Researcher: The target is a bacterial nucleotidyltransferase family protein: MTIPPFDELGNLPPGIHYCTWDELVARYDLTLQRSRLIDGLKRAIKHLQAAGCRTIYINGSFVSDKLNPNDFDACWDAEGVDMDYLKIHAPSLLDFSNKRAAQKAQYRGELFPSELLADDSGLSFLELFQFDKKQNCKGLIAIDLLRWE

The starting nanobody, numbered sequentially along its chain, is: QVQLQESGGGLVQAGGSLRLSCTTSGFKLNGIPPSWFRQAPGEEREFVGEIGRSKGYVRYADSVKGRFTISRDNAKNTFYLQMNSLKTEDTAVYYCARLGLMIVRAQLEWQYEPWGQGTQVTVSS

Predicted complex (target, then binder):
């Protein structure tokens, strides 16, 4: 599986695009700022893997053609995840206070369970992540965490 | 909005069988499926069983193992509780409830929400 070219809006084409970690790094680790975001994302992935998370979805300007995005947005599949493990070893993943300031400090991004309803519309975060602020459809990256390494 | 509706309750003699249905709306069955609970008069709600997204994942309370079976019909957004060899102690209001993630006091927590309105099962001797 490979990451497709960006569309004319600078986004991934609509859909969920599976790739390996190495493919994500090869495509996106292009600037010092992106390297810092990738380090943070890897820390979050390692905590989620240790808790039994099977899939992470990555979104936002990080997966676009923007040269220096400020952060990343991600959501994680909560089915089967050991929440007690997260409470002990990665409590910021459960902390939604102060616009997720603890997550931003530890991981340089924001992470949501994919099944969590994002607003009154009934959309989950995974569904919400597939649209930009102007309501255009866009794609996102998925990594199978059970096949990591 | 997620909504759940139970049906199929009624009066049945001990040793008999009954099939309950839980019809869901506002989410697809390939998400986290609802669980079954029951509540006898004057008692706390008791977990009965659940079926997961993964093939072969199913869990039952010890009191109903071997007698109750949970199944699903994704096309109808419906979960079923087949109850066999019913005993008088199975008399209760039976509920389905969705295990969902919610933000409670700025913390992410698992909670059973929403609940259906329940369906009465009465097992007579």
């Amino acid at each position: 599986m490979t990451i497709p070219p960006f569309d004319e809006l600078g986004n991934l084409p609509p859909g969920i695009h599976y790739c390996t970690w190495d493919e994500l790094v090869a495509r996106y680790d292009l600037t010092l700022q992106r390297s810092r975001l990738i380090d943070g994302l890897k820390r979050a992935i390692k905590h989620l893997q240790a808790a039994g998370c099977r899939t992470i979805y990555i979104n936002g300007s990080f997966v676009s053609d923007k040269l220096n995005p400020n952060d990343f947005d991600a959501c994680w599949d909560a089915e089967g995840v050991d929440m007690d493990y997260l409470k002990i070893h990665a409590p910021s993943l459960l902390d939604f206070s102060n616009k997720r300031a603890a997550q931003k400090a530890q991981y340089r991004g924001e992470l949501f369970p994919s099944e969590l309803l994002a607003d009154d519309s009934g959309l989950s975060f995974l569904e919400l992540f597939q649209f930009d602020k102007k309501q255009n459809c866009k794609g996102l990256i998925a990594i199978d965490l059970l096949r990591w390494e | 909005q997620v909504q759940l509706q139970e049906s199929g309750g009624g009066l049945v003699q001990a040793g008999g069988s009954l099939r309950l249905s839980c019809t869901t709306s506002g989410f697809k069955l390939n998400g986290i499926p609802p669980s079954w609970f029951r509540q006898a008069p004057g008692e706390e709600r008791e977990f009965v069983g659940e079926i997961g997204r993964s093939k072969g994942y199913v869990r039952y309370a010890d009191s109903v193992k071997g007698r109750f079976t949970i199944s699903r019909d994704n096309a109808k957004n419906t979960f079923y509780l087949q109850m066999n060899s019913l005993k008088t102690e199975d008399t209760a209001v039976y509920y389905c409830a969705r295990l969902g993630l919610m933000i409670v006091r700025a913390q992410l927590e698992w909670q059973y929400e929403p609940w259906g309105q329940g369906t009465q099962v009465t097992v007579s001797s």

Modeller: All structures and binding outcomes here are computed predictions, not measurements.

Researcher: The first candidate is L108M. In the binder's CDR3, Leu108 rests against target Trp76, Met83, Leu94, Phe96, Pro113 and Leu116, with a backbone hydrogen bond to Leu94. What happens?

Modeller: Predicted binding is about the same, so the start remains the incumbent. Met108 keeps target Met83, Phe96 and Pro113, while the binder shifts and reaches target Ser121 and Gly122. A flexible hydrophobic chain seems acceptable in this nonpolar patch.

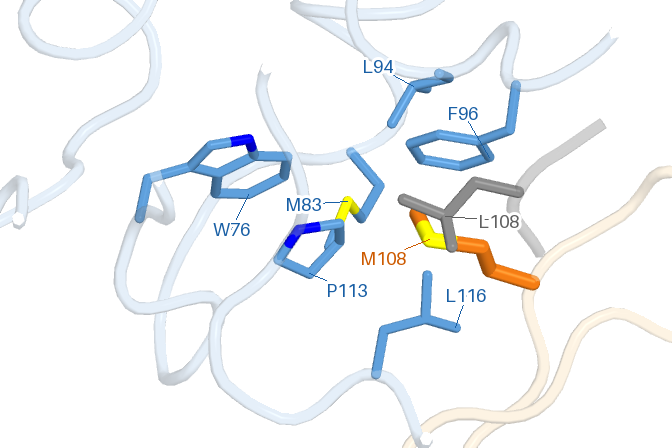
L108M beside target Trp76, Met83, Phe96 and Pro113, with the old side chain gray, the new one orange and target residues blue. Here and below, any dashes link polar atoms that lie close in one sampled model; the discussion ignores those that don't recur across predictions.

Researcher: What about L108D, replacing the same leucine in that patch?

Modeller: It ranks lower and is dropped. No reliable binding arrangement emerges, probably because burying a carboxylate among nonpolar side chains strips away its water without supplying a partner.

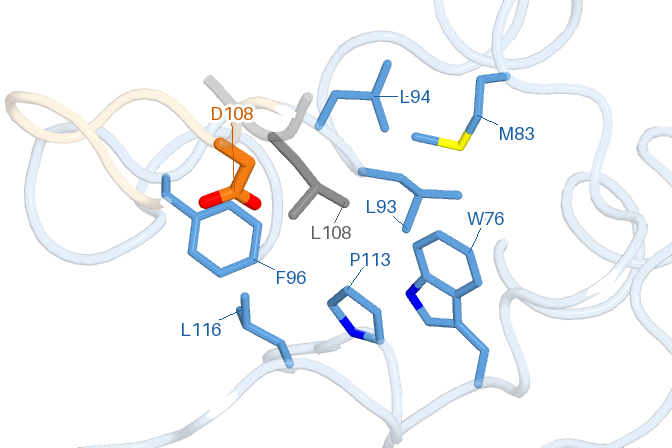
L108D laid onto the earlier pose, among target Trp76, Met83, Leu94 and Phe96.

Researcher: Take R53I with Q107I. Arg53, in CDR2, forms salt bridges with target Asp77 and Glu115, contacts Glu79 and lies near the like-charged Arg54. Binder Gln107 grazes target Leu94 and Asp95.

Modeller: The pair is predicted to be harmful, and the binder's placement becomes uncertain. Isoleucine may suit those acidic surroundings poorly, but neither edit is isolated.

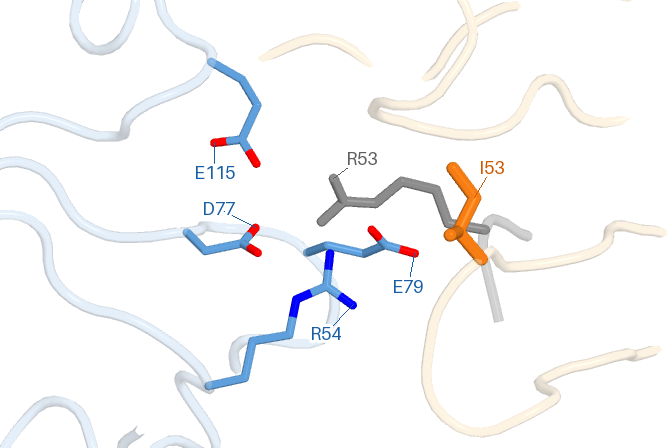
R53I with target Arg54, Asp77, Glu79 and Glu115.

Researcher: How do R98Y and I103W fare? In CDR3, Arg98 has no lasting contact, while Ile103 leans on target Phe96 and Leu116.

Modeller: Predicted binding is weaker, with no dependable pose. Tryptophan might crowd the space isoleucine fills, or tyrosine might disturb the base of the loop.

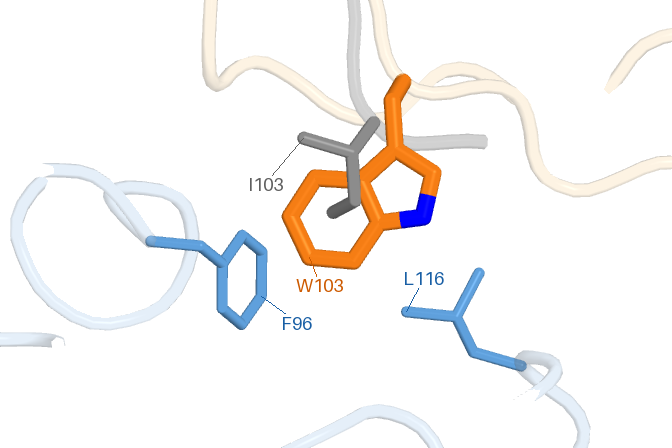
I103W beside target Phe96 and Leu116.

Researcher: And G52N with L101D? Gly52 in CDR2 just brushes target Glu79, and Leu101 in CDR3 sits against target Pro113.

Modeller: This candidate ranks below the incumbent and has no clear docking position. Aspartate is plausibly a poor neighbour for proline's nonpolar ring, though the asparagine could also contribute.

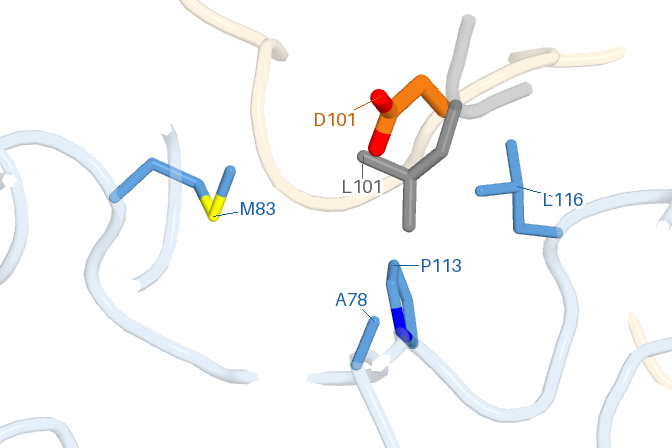
L101D laid onto the earlier pose, near target Ala78, Met83, Pro113 and Leu116.

Researcher: I103Y and L108Y replace two binder residues that both touch target Phe96 and Leu116. What follows?

Modeller: Weaker predicted binding, and a structure too uncertain to read. Two rigid rings with polar hydroxyls may be hard to accommodate together on this hydrophobic surface.

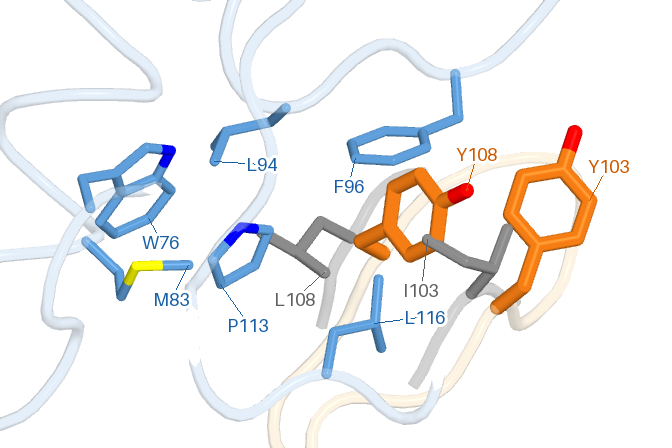
L108Y and I103Y laid onto the earlier pose, with target Trp76, Met83, Phe96 and Leu116.

Researcher: R53E reverses the charge of the arginine that pairs with target Asp77 and Glu115. How does it rank?

Modeller: About level, so the incumbent stays. The binder moves, leaving Glu53 only skimming target Leu126, while binder Val2 and Arg98 reach target Gly122 and binder Phe27 meets target Glu127. Those contacts may offset the lost salt bridges, which appear dispensable.

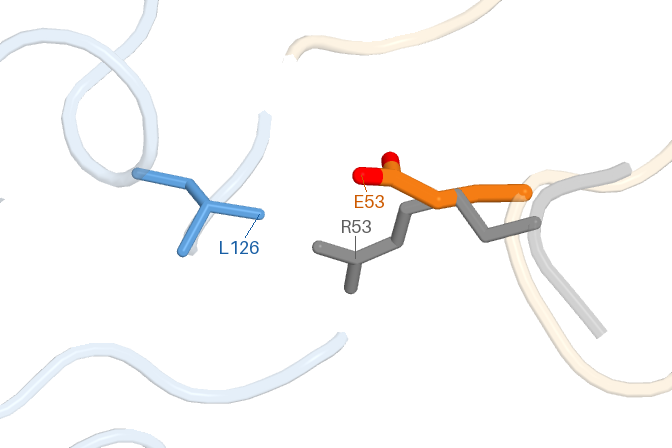
R53E near target Leu126, with the old binder laid onto the new pose.

Researcher: Consider R53Q with I103R, replacing that same arginine and the isoleucine against target Phe96 and Leu116.

Modeller: Together they rank lower, without a settled pose. Since position 53 tolerates glutamate, a charge at hydrophobic position 103 is the likelier cause, though that remains an inference.

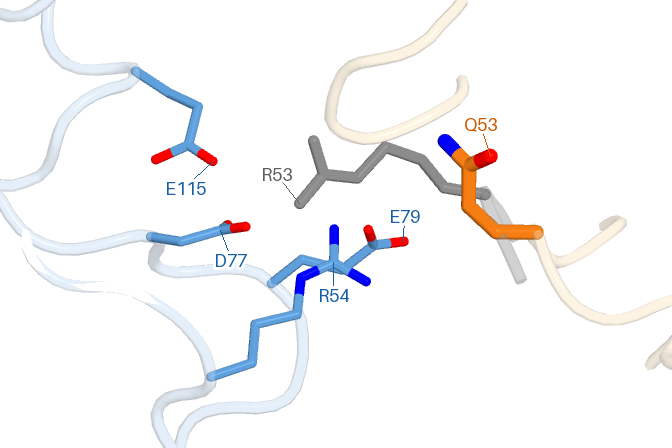
R53Q laid onto the earlier pose, beside target Arg54, Asp77, Glu79 and Glu115.

Researcher: What does S54E do? The binder's Ser54, in CDR2, lightly touches target Arg54 and Glu79.

Modeller: It is predicted to be harmless, but is not kept. Glu54 finds no consistent partner, which may explain why the added charge matters little.

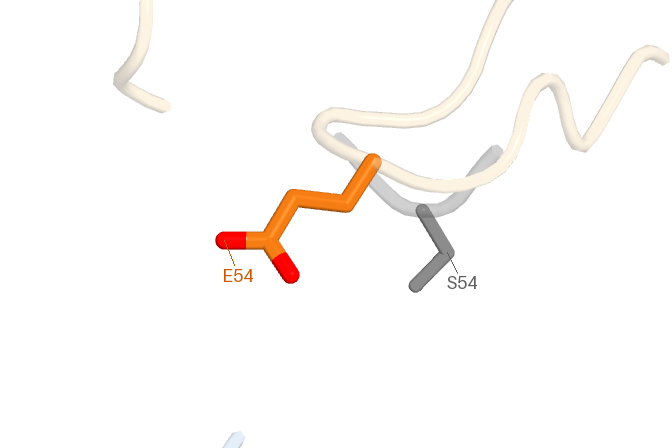
S54E with the old binder laid onto the new pose and no target residue close enough to draw.

Researcher: Next is R98L with L108F. Binder Arg98 has no regular partner, and Leu108 fills the patch around target Met83 and Phe96.

Modeller: Predicted binding weakens, and no trustworthy contacts emerge. Phenylalanine is chemically reasonable here, so its shape or the loss of Arg98 may be responsible.

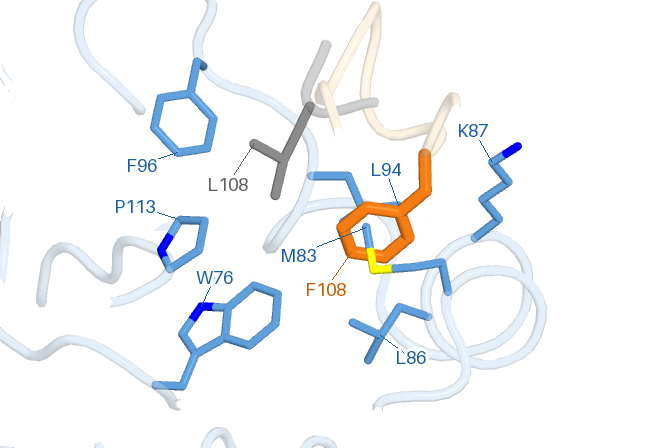
L108F laid onto the earlier pose, among target Trp76, Met83, Leu94 and Phe96.

Researcher: What about L101F with L108Q? Both leucines touch target Pro113, and Leu108 also covers the surrounding patch.

Modeller: The combination ranks lower, with its placement unresolved. Glutamine's polar amide probably suits the patch poorly, although added bulk at 101 could matter too.

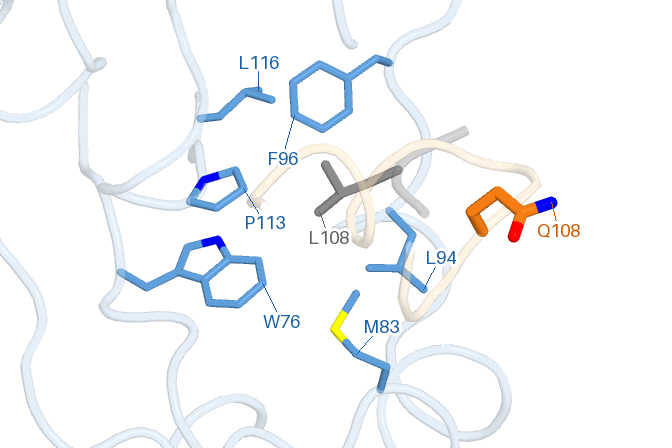
L108Q laid onto the earlier pose, with target Met83, Leu94, Phe96 and Pro113.

Researcher: L29G removes a CDR1 side chain that makes no sustained target contact. What is the result?

Modeller: Predicted binding is stronger, and this becomes the incumbent. Gly29 has no steady partner either. Elsewhere, binder Tyr57 meets target Arg54, binder Ala106 gains a backbone hydrogen bond with target Ser97, and binder Trp110 trades target Ala78 for Lys87. The effect looks indirect, perhaps through a change in loop shape.

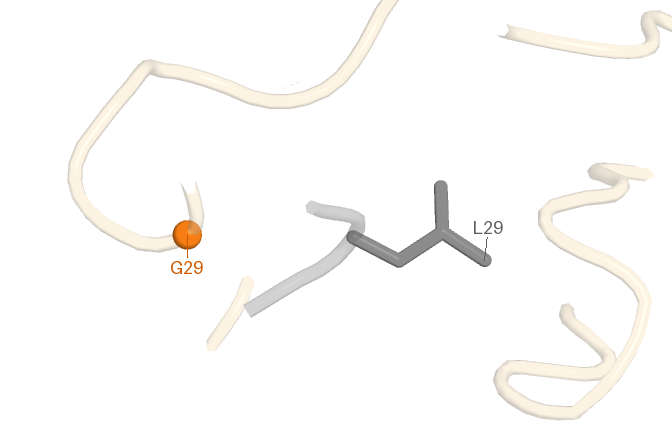
L29G with the old binder laid onto the new pose and no target residue within drawing range.

Researcher: On that incumbent, how does L101D fare alone? Leu101 now lies against target Pro113 and Glu115.

Modeller: It ranks far lower and yields no credible pose. This time the edit is isolated. Aspartate likely both sacrifices nonpolar packing and brings a negative charge up to target Glu115.

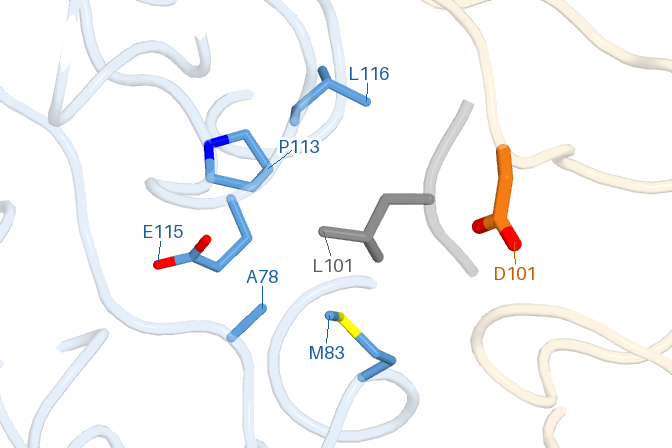
L101D beside target Pro113, Glu115 and Leu116.

Researcher: Take L99R with A106G, both in CDR3. Leu99 hardly reaches target Ala78. Ala106 makes backbone hydrogen bonds with target Phe96 and Ser97 and nestles against the latter.

Modeller: The pair is predicted to be helpful, and both edits carry forward. Arg99 forms a salt bridge with target Glu79, apparently taking over from binder Arg53, and Gly106 keeps the backbone bonds. Binder Asn30 also gains contacts with target Glu115 and Leu117. The new charge pairing is a plausible reason, but its share cannot be separated from glycine's.

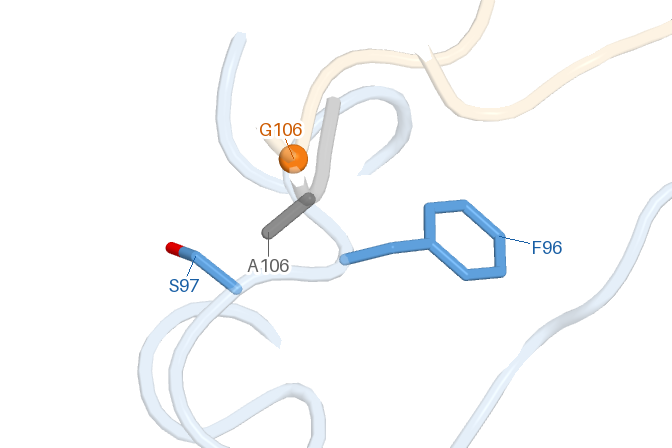
A106G beside target Phe96 and Ser97.

Researcher: And I32K with W110G? Ile32 in CDR1 touches target Glu115, while Trp110 in CDR3 covers target Ala78 and Met83.

Modeller: Predicted binding is weaker, so the incumbent holds. Lys32 adds a salt bridge with target Glu115, but Gly110 makes no stable contact and binder Asn30 loses its recent gains. Losing the large aromatic surface may outweigh the new charge pair.

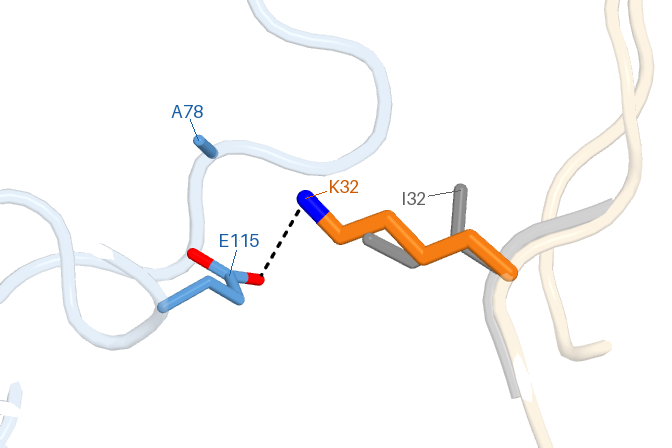
I32K near target Ala78 and Glu115, with the old binder laid onto the new pose.

Researcher: What of G29A with L108W? Gly29 now shares a backbone hydrogen bond with target Gly122. Leu108 still occupies its hydrophobic patch, bonded to the backbone of target Leu94.

Modeller: This candidate ranks higher and becomes the incumbent. In a shifted pose, Trp108 lies against target Met83, Leu94, Phe96 and Pro113, without the backbone bond. Ala29 makes a backbone hydrogen bond to target Gln130, and binder Lys28 gains target Leu123 and Glu127, while binder Ile103 leaves target Phe96. The broad ring, the new CDR1 contacts or both could account for the gain.

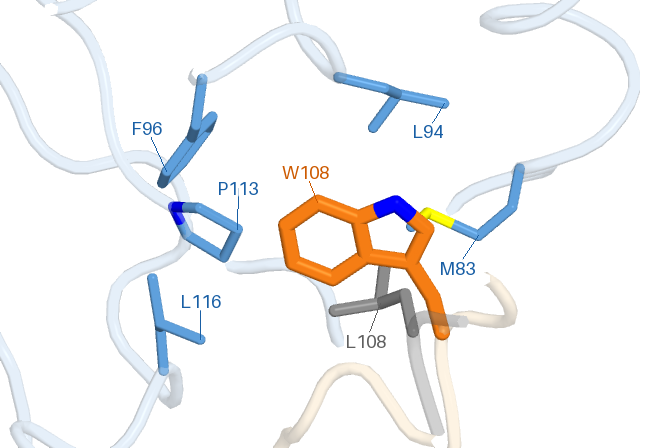
L108W among target Met83, Leu94, Phe96 and Pro113, with the old binder laid onto the new pose.

Researcher: How about R99F with W108L? Arg99 pairs with target Glu79, and Trp108 covers target Met83, Leu94, Phe96 and Pro113.

Modeller: Predicted binding is far weaker, and neither edit is kept. Leu108 recovers its earlier contacts, but Phe99 has no steady partner, and as the pose shifts binder Lys28 loses target Leu123, Glu127 and Phe131. The missing salt bridge and CDR1 contacts may both matter.

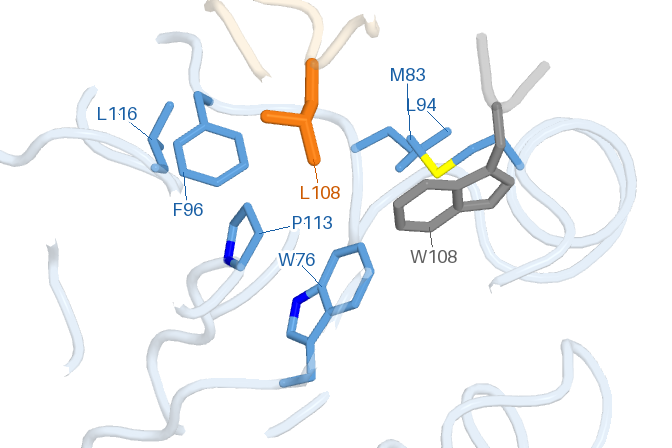
W108L among target Trp76, Met83, Leu94 and Phe96, with the old binder laid onto the new pose.

Researcher: Which design is best overall?

Modeller: The one carrying L29A, L99R, A106G and L108W relative to the start. It ranks far higher than the start, with a confidently predicted interface: QVQLQESGGGLVQAGGSLRLSCTTSGFKANGIPPSWFRQAPGEEREFVGEIGRSKGYVRYADSVKGRFTISRDNAKNTFYLQMNSLKTEDTAVYYCARRGLMIVRGQWEWQYEPWGQGTQVTVSS

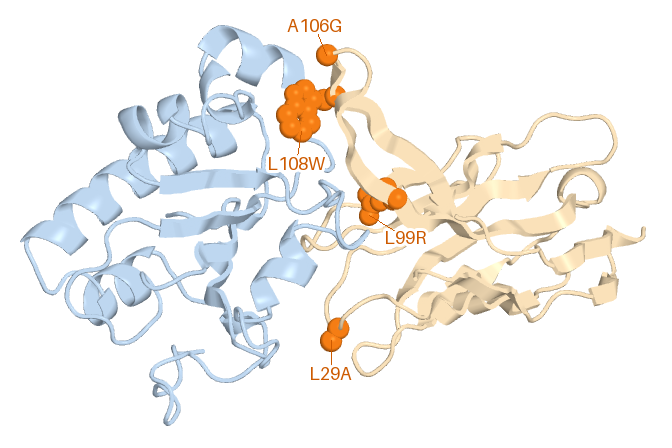
The whole final complex, with the target pale blue, the binder pale orange and side chains that differ from the start as orange spheres.

Researcher: What does this target want from a binder?

Modeller: The predictions favor a hydrophobic CDR3 face with polar contacts alongside. Binder position 108 needs a sizeable nonpolar side chain against target Met83, Phe96 and Pro113. Leucine and methionine rank alike, and tryptophan features in the best design, though phenylalanine and tyrosine appear only in lower-ranking pairs. Leucine suits 101, against target Pro113 and Glu115. Arginine at 99, facing target Glu79, and tryptophan at 110, over target Ala78, also look favored, on evidence from paired edits.

In CDR1, the predictions favor a small residue at 29. The best design sets binder Lys28 against target Leu123, Glu127 and Phe131, and bonds binder Ala29 and Asn30 to target Gln130. In CDR2, its Ser54 and Tyr57 meet target Arg54 and Glu79, although positions 53 and 54 each tolerate glutamate in the starting design.

The clearest thing to avoid is aspartate at 101 or 108. Paired edits also suggest caution about aromatic or charged residues at 103, replacing Arg98, and stripping the side chain from 110.